# Substitutions in a minibinder against the FeS assembly SUF system protein

A tryptophan in a loop was the most distinctive residue of this site on the FeS assembly SUF system protein, a surface of hydrophobic side chains, acidic groups and accessible backbone. All structures and effects described here were computed, and none rests on a binding measurement.

Target sequence: MDPAKVEEAVIEALKTVYDPEIPVNIYELGLIYGVEVSEDGRAEIRMTLTAPACPVAGALVEEVAEKSGRVEGVSTSHVELVWDPPWTPDNMTDAAKLELGML

Starting binder, 64 residues: SRARQRLEMIFYELRVGVFRMGRRLVEAGIINREEARRMRDYMLRMLNIEWQRLLRIIEERERR

Predicted structure:
Amino acid sequence: MDPAKVEEAVIEALKTVYDPEIPVNIYELGLIYGVEVSEDGRAEIRMTLTAPACPVAGALVEEVAEKSGRVEGVSTSHVELVWDPPWTPDNMTDAAKLELGML
Amino acid sequence: SRARQRLEMIFYELRVGVFRMGRRLVEAGIINREEARRMRDYMLRMLNIEWQRLLRIIEERERR
Repeated sequence: MDPAKVEEAVIEALKTVYDPEIPVNIYELGLIYGVEVSEDGRAEIRMTLTAPACPVAGALVEEVAEKSGRVEGVSTSHVELVWDPPWTPDNMTDAAKLELGML
Repeated sequence: SRARQRLEMIFYELRVGVFRMGRRLVEAGIINREEARRMRDYMLRMLNIEWQRLLRIIEERERR
């Protein structure tokens, strides 16, 4: 197992996880602060939310854990919800900004 | 700048609101999906115009 290739696959899986209100995936929104995969396939994902009082936070975190955990080469997946630095719209990729009419 | 960051967050929430409103109107059967797309495109254009105007105001004040 090549951890770097598994990490790339985890990132691709995260691009299938969408915001519940807008047609932008959480990776393009800039919600993923880190993805690390160990030699034995333990995935550690650090992510944030656009606001701390998000009512769908639990469902979103659960989807991230499920989709990342299904990636070939991932033995376990752990998702840590972090708040520093706080998310801002500047976190978004140009693709996400285009979808929202910002470009 | 702090003012720019606040404006960015305000307008982000407004853009999300445009998508939410369109979805709710379609689900309620008040408009169809094509009408919602046209409304969204219009509202996003108006928000961008106002965004640019407000950004210029902030930039002028910060030069002082």

The binder's first helix lay against target Trp87, Pro89 and Leu100 and against the target loop from Glu21 to Pro23. Each candidate was made from, and compared with, the best design so far, called the reference.

## 1. R15W

Binder Arg15, in the first helix, hydrogen-bonded to the backbone of target Leu100 and Gly101 and rested against Met102. Replacing it with tryptophan was expected to reduce affinity sharply. No reliable binding arrangement emerged, perhaps because a rigid indole could not fit where the slender, flexible arginine had.

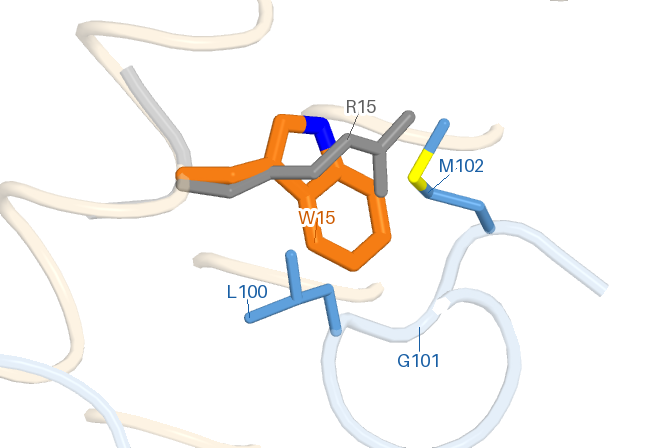
R15W laid onto the reference pose, with the old side chain gray, the new one orange, and target Leu100, Gly101 and Met102 blue. The close-ups each come from a single predicted structure, whose polar contacts are dashed; some don't hold up in repeat predictions, and the text doesn't count them.

## 2. F19Y

One turn along, binder Phe19 touched target Ile22, Pro23 and Leu100. A large loss of affinity was expected when it became tyrosine. The complex could not be modelled with confidence, leaving no contacts to explain why an added hydroxyl was so costly in this background.

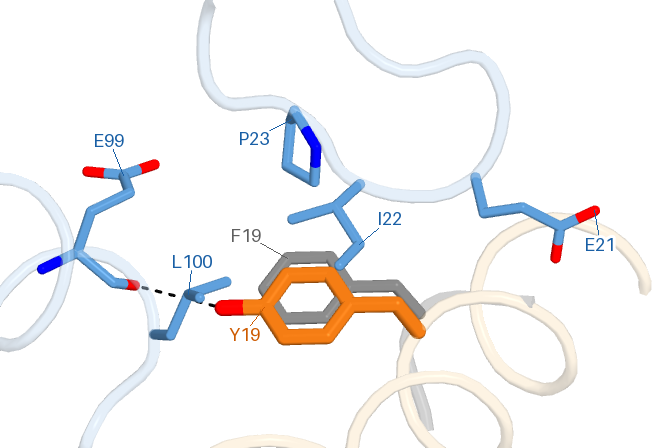
F19Y beside target Ile22, Pro23, Glu99 and Leu100.

## 3. R15F

Phenylalanine replaced binder Arg15, the hydrogen-bond donor to the backbone of target Leu100 and Gly101. This substitution was expected to reduce affinity greatly. The binder's placement became uncertain, again suggesting too little room for an aromatic ring.

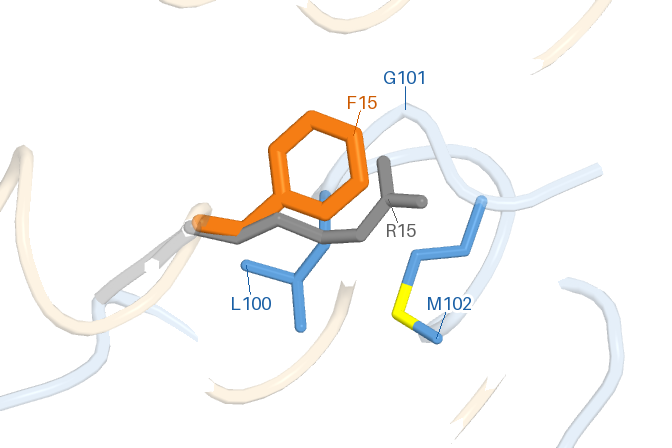
R15F beside target Leu100, Gly101 and Met102.

## 4. R23E

Binder Arg23 formed a salt bridge with target Glu21 and a hydrogen bond to its backbone. Reversing the charge with glutamate was expected to reduce affinity. The new side chain found no lasting partner, probably because a carboxylate could not donate that bond and would be repelled by target Glu21.

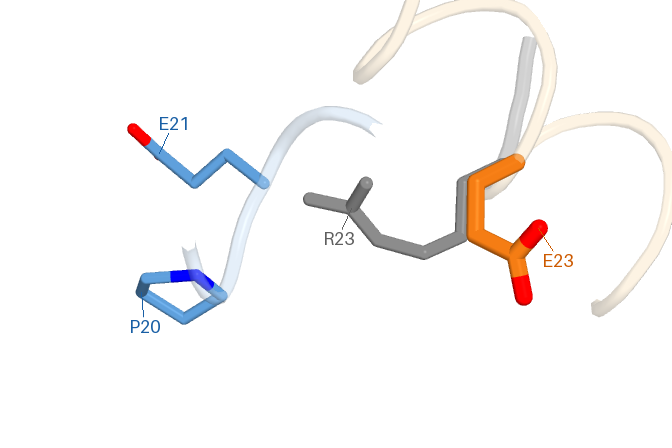
R23E near target Pro20 and Glu21.

## 5. R15L

Leucine took the place of binder Arg15 alongside target Leu100, Gly101 and Met102. Affinity was expected to fall steeply, and the starting design remained the reference. No convincing complex was obtained; a branched aliphatic side chain apparently fitted no better than the rings.

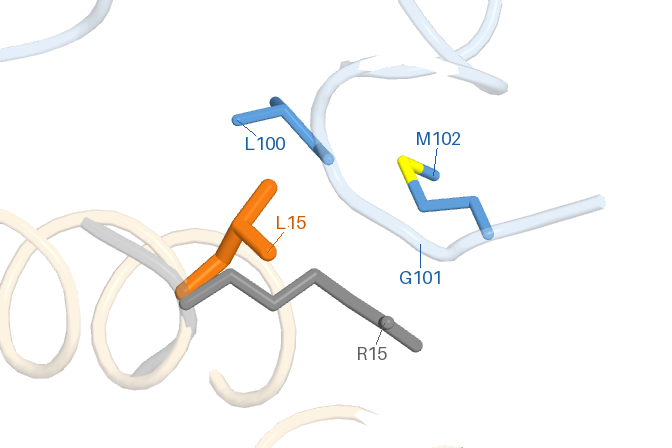
R15L laid onto the reference pose, with target Leu100, Gly101 and Met102.

## 6. Q5E and R15A

Binder Gln5, which had no steady target contact, became glutamate, while Arg15 became alanine, giving up its bonds to the target backbone. Together the substitutions were expected to enhance affinity, and both were carried into a new reference.

Binder Glu5 stayed out of steady contact, whereas Ala15 sat against target Leu100. Binder Phe11 and Tyr12 now reached target Met102, and binder Asn48 pressed against target Gly101, although binder Met9 lost target Trp87. A small residue at position 15 may have let the target's tail settle closer, but neither substitution was tested alone.

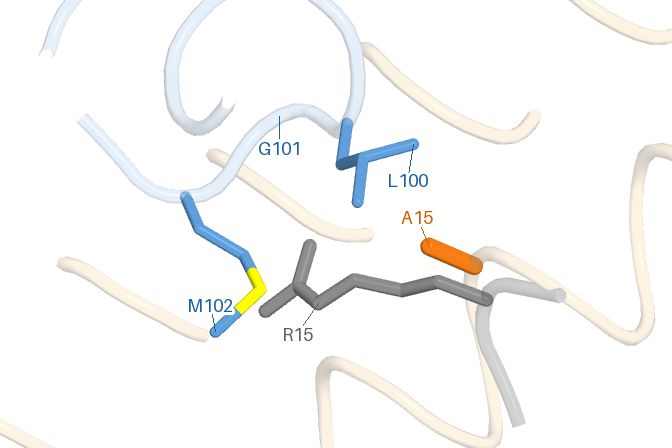
R15A beside target Leu100, Gly101 and Met102.

## 7. Y12W and N48Q

Binder Tyr12, nestled among target Thr50, Trp87, Pro89, Met92, Leu100 and Met102, became tryptophan. In the binder's second helix, glutamine replaced Asn48, which hydrogen-bonded to the backbone of target Gly101 and Leu103. The pair was expected to reduce affinity substantially.

Binder Trp12 reached target Ile22 and Leu29 but lost Met102, which binder Glu8 now touched. Binder Gln48 kept the bond to target Leu103 but not to Gly101. Either enlargement could have disturbed the fit of the target's tail.

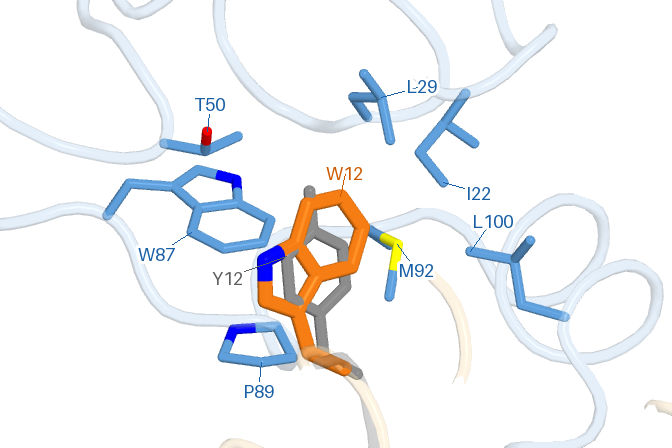
Y12W among target Ile22, Leu29, Thr50, Trp87, Pro89, Met92 and Leu100.

## 8. A15I and R20H

Isoleucine replaced binder Ala15, which touched target Leu100, and histidine replaced binder Arg20, which formed a salt bridge with target Glu21. The expected result was a large reduction in affinity. No dependable pose was found. Crowding at position 15, loss of the charge pair, or both could have been responsible.

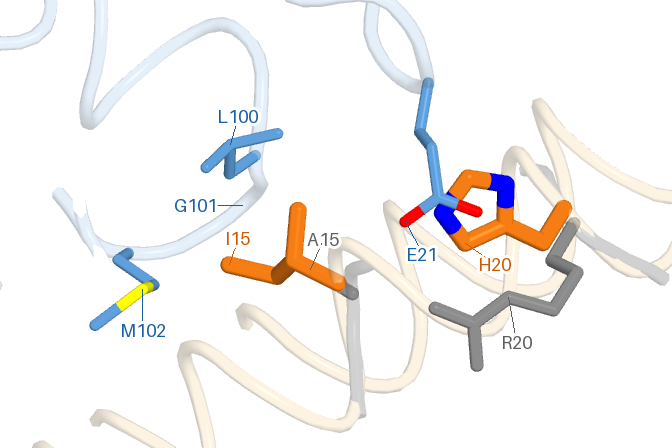
A15I and R20H laid onto the reference pose, with target Glu21, Leu100, Gly101 and Met102.

## 9. F11Y and F19V

Binder Phe11, against target Met102, became tyrosine, and binder Phe19, against target Ile22, Pro23 and Leu100, became valine. This candidate was expected to have much lower affinity.

Binder Tyr11 kept its contact, but Val19 no longer reached target Leu100, and binder Trp51 lost its hydrogen bond to the backbone of target Met102. Valine was plausibly too short to span the site, though a cost from F11Y could not be excluded.

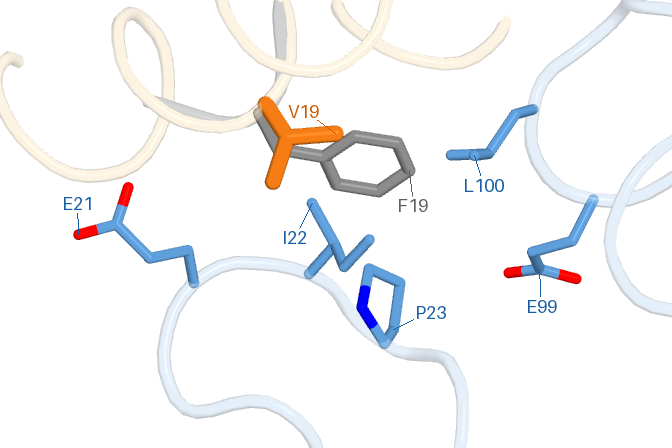
F19V beside target Ile22, Pro23, Glu99 and Leu100.

## 10. F19Y

Tyrosine replaced binder Phe19 against target Ile22, Pro23 and Leu100, now in a reference carrying Q5E and R15A. The substitution was expected to enhance affinity and was carried forward.

Binder Tyr19 preserved the ring's contacts and added hydrogen bonds to the backbone and side chain of target Glu99, giving the hydroxyl polar partners beside a hydrophobic patch. The contrast with candidate 2 suggested that removing binder Arg15 had allowed this geometry, although Q5E also distinguished the two backgrounds.

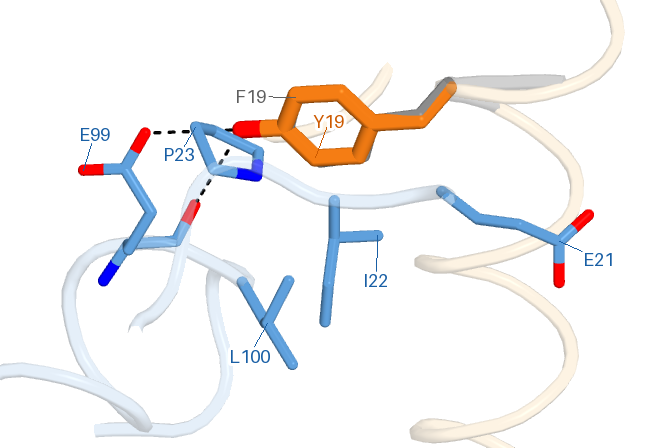
F19Y beside target Ile22, Pro23, Glu99 and Leu100.

## 11. L44Y

Binder Leu44, in the second helix, only grazed target Glu99, Leu100 and Gly101. Tyrosine here was expected to reduce affinity severely. The binder could not be placed reliably, so the light contact may have concealed a space too tight for a ring.

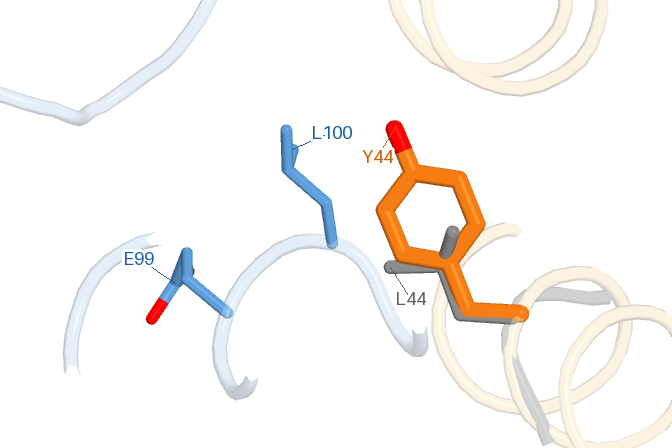
L44Y laid onto the reference pose, with target Glu99 and Leu100.

## 12. A15R and Y19F

Two binder positions reverted to their starting residues: Ala15, which touched target Leu100, and Tyr19, which bonded to target Glu99. A steep drop in affinity was expected.

Binder Arg15 regained its backbone hydrogen bonds, but Phe19 could not bond to target Glu99. Binder Phe11 and Tyr12 also lost target Met102, and binder Asn48 no longer lay against target Gly101. The arginine's bonds seemed a poor exchange for these interactions.

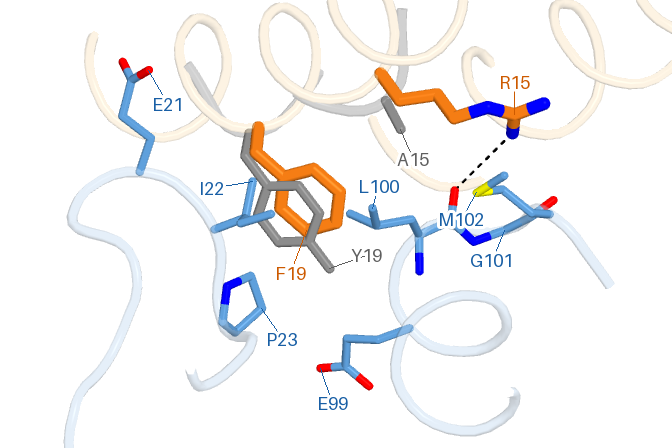
A15R and Y19F with target Ile22, Pro23 and Glu99 through Met102.

## 13. R23A

In the reference, binder Arg23 hydrogen-bonded to the backbone of target Glu21. Trimming it to alanine was expected to leave affinity about the same, and the substitution was not kept. Alanine made no persistent contact, suggesting that the bond was dispensable and that R23E had suffered mainly from its negative charge.

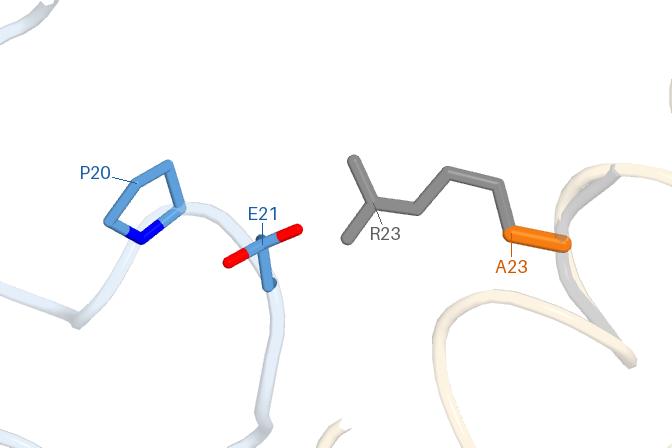
R23A near target Pro20 and Glu21.

## 14. Y12F and R23V

Binder Tyr12, in the patch around target Trp87, became phenylalanine, while valine replaced binder Arg23 at the backbone of target Glu21. These substitutions were expected to reduce affinity greatly.

Binder Phe12 kept the tyrosine's neighbours and added target Ile22, which binder Tyr19 lost; Val23 had no stable contact. The rings may have shifted unfavourably, but the contacts did not clearly account for so large an effect.

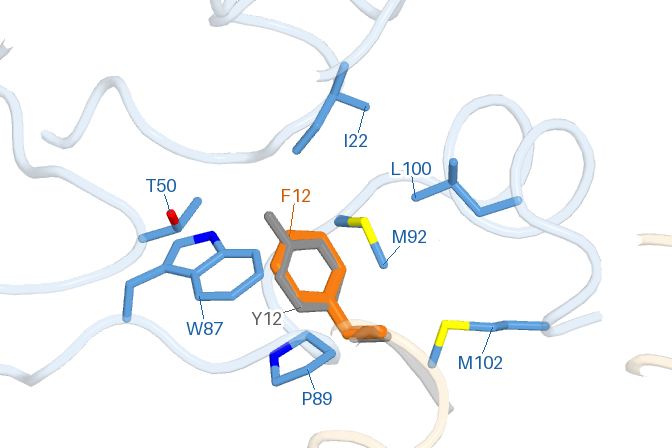
Y12F among target Ile22, Thr50, Trp87, Pro89, Met92, Leu100 and Met102.

## 15. Y12F and G17M

Phenylalanine again replaced binder Tyr12 beside target Trp87, this time with methionine replacing binder Gly17, which had no steady target contact. Much weaker affinity was expected.

Binder Phe12 gained target Ile22 and lost Met102, while binder Met17 remained unengaged. Two losses sharing Y12F suggested that the hydroxyl mattered, although it showed no hydrogen bond to the target and its removal was never tested alone.

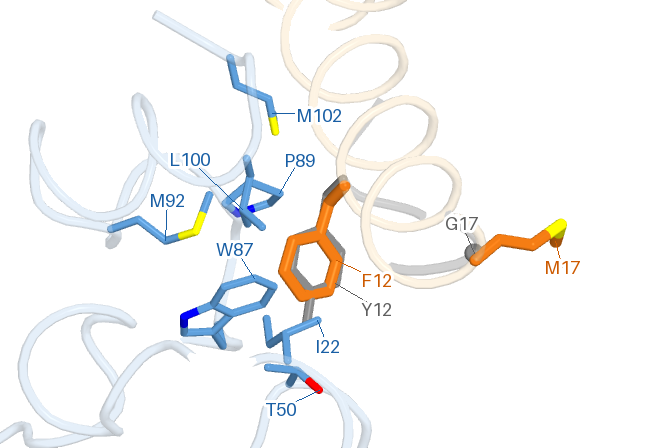
Y12F and G17M with target Ile22, Trp87, Pro89, Leu100 and Met102.

## 16. W51R

Binder Trp51, in the second helix, leaned on target Met102 and hydrogen-bonded to its backbone. Arginine was expected to enhance affinity, and this candidate became the reference.

Binder Arg51 retained both interactions. Elsewhere, binder Arg4 gained a salt bridge with target Asp90, and binder Leu44 met target Leu100. Binder Phe11 lost target Met102, and binder Asn48 and Gln52 lost backbone bonds to target Gly101 and Leu103, respectively. Added positive charge may have suited the acidic target, but these mixed changes pointed to no single cause.

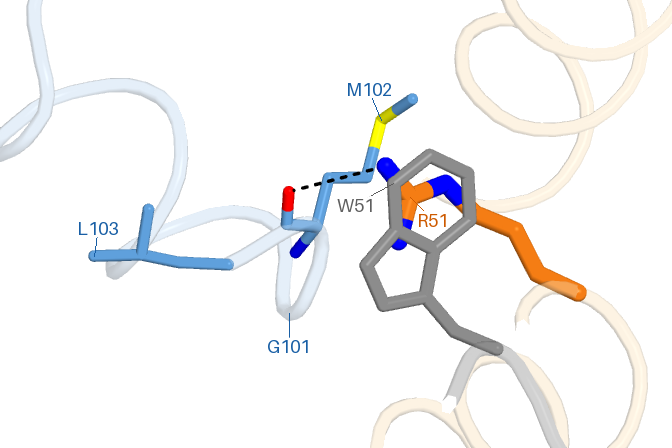
W51R beside target Gly101, Met102 and Leu103.

## 17. N48E

Binder Asn48 touched target Gly101 and hydrogen-bonded to the backbone of Leu103. With glutamate there, affinity was expected to be far lower. No trustworthy complex resulted. The longer, acidic side chain lacked the amide's hydrogen-bond donor and probably sat poorly beside the target's backbone oxygens.

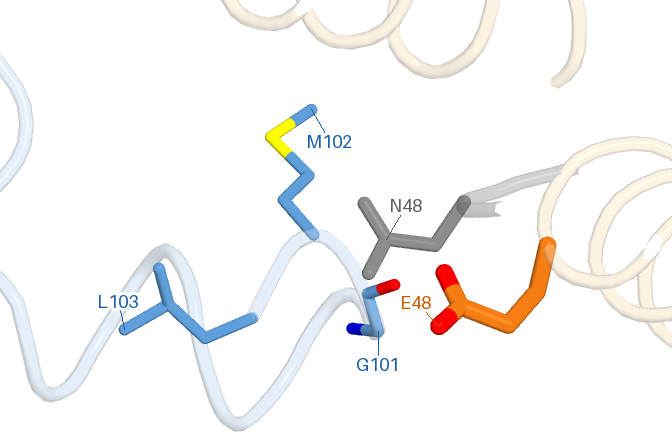
N48E beside target Gly101, Met102 and Leu103.

## 18. M43L

Binder Met43, in the second helix, had no sustained contact with the target. Leucine was expected to leave affinity essentially unchanged, and the reference stood. The new residue likewise made no lasting contact, consistent with a position outside the interface.

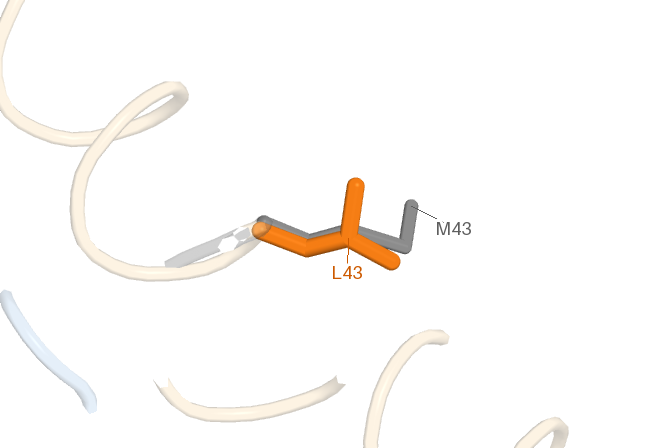
M43L, with no target residue close enough to be drawn.

## The final design and the target's preferences

Candidate 16 was the best overall. Carrying Q5E, R15A, F19Y and W51R, it had a confidently modelled interface and was expected to have far higher affinity than the starting design.

Final sequence: SRARERLEMIFYELAVGVYRMGRRLVEAGIINREEARRMRDYMLRMLNIERQRLLRIIEERERR

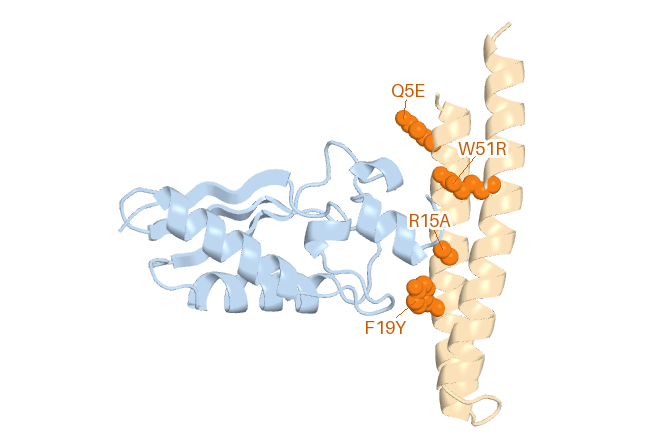
The whole final complex, with the target pale blue, the binder pale orange, and the side chains changed from the start as orange spheres.

The predictions favored two tyrosines on the binder's first helix: Tyr12 in the patch around target Trp87, and Tyr19 spanning target Ile22, Pro23 and Leu100 while bonding to Glu99. Between them they favored alanine at position 15, and Tyr19 helped only in a background that had it. Binder Met9 and Val16 extended the packing, while binder Arg4 paired with target Asp90, and binder Arg20 and the apparently dispensable Arg23 paired with target Glu21.

On the binder's second helix, they favored leucine at 44, asparagine at 48 and arginine at 51 to hold the target's tail through packing and backbone hydrogen bonds. They disfavored bulky hydrophobic residues at binder position 15, tyrosine at 44, and glutamate at 23 or 48. On the weaker evidence of paired substitutions, they also argued against replacing binder Tyr12 or shortening position 19.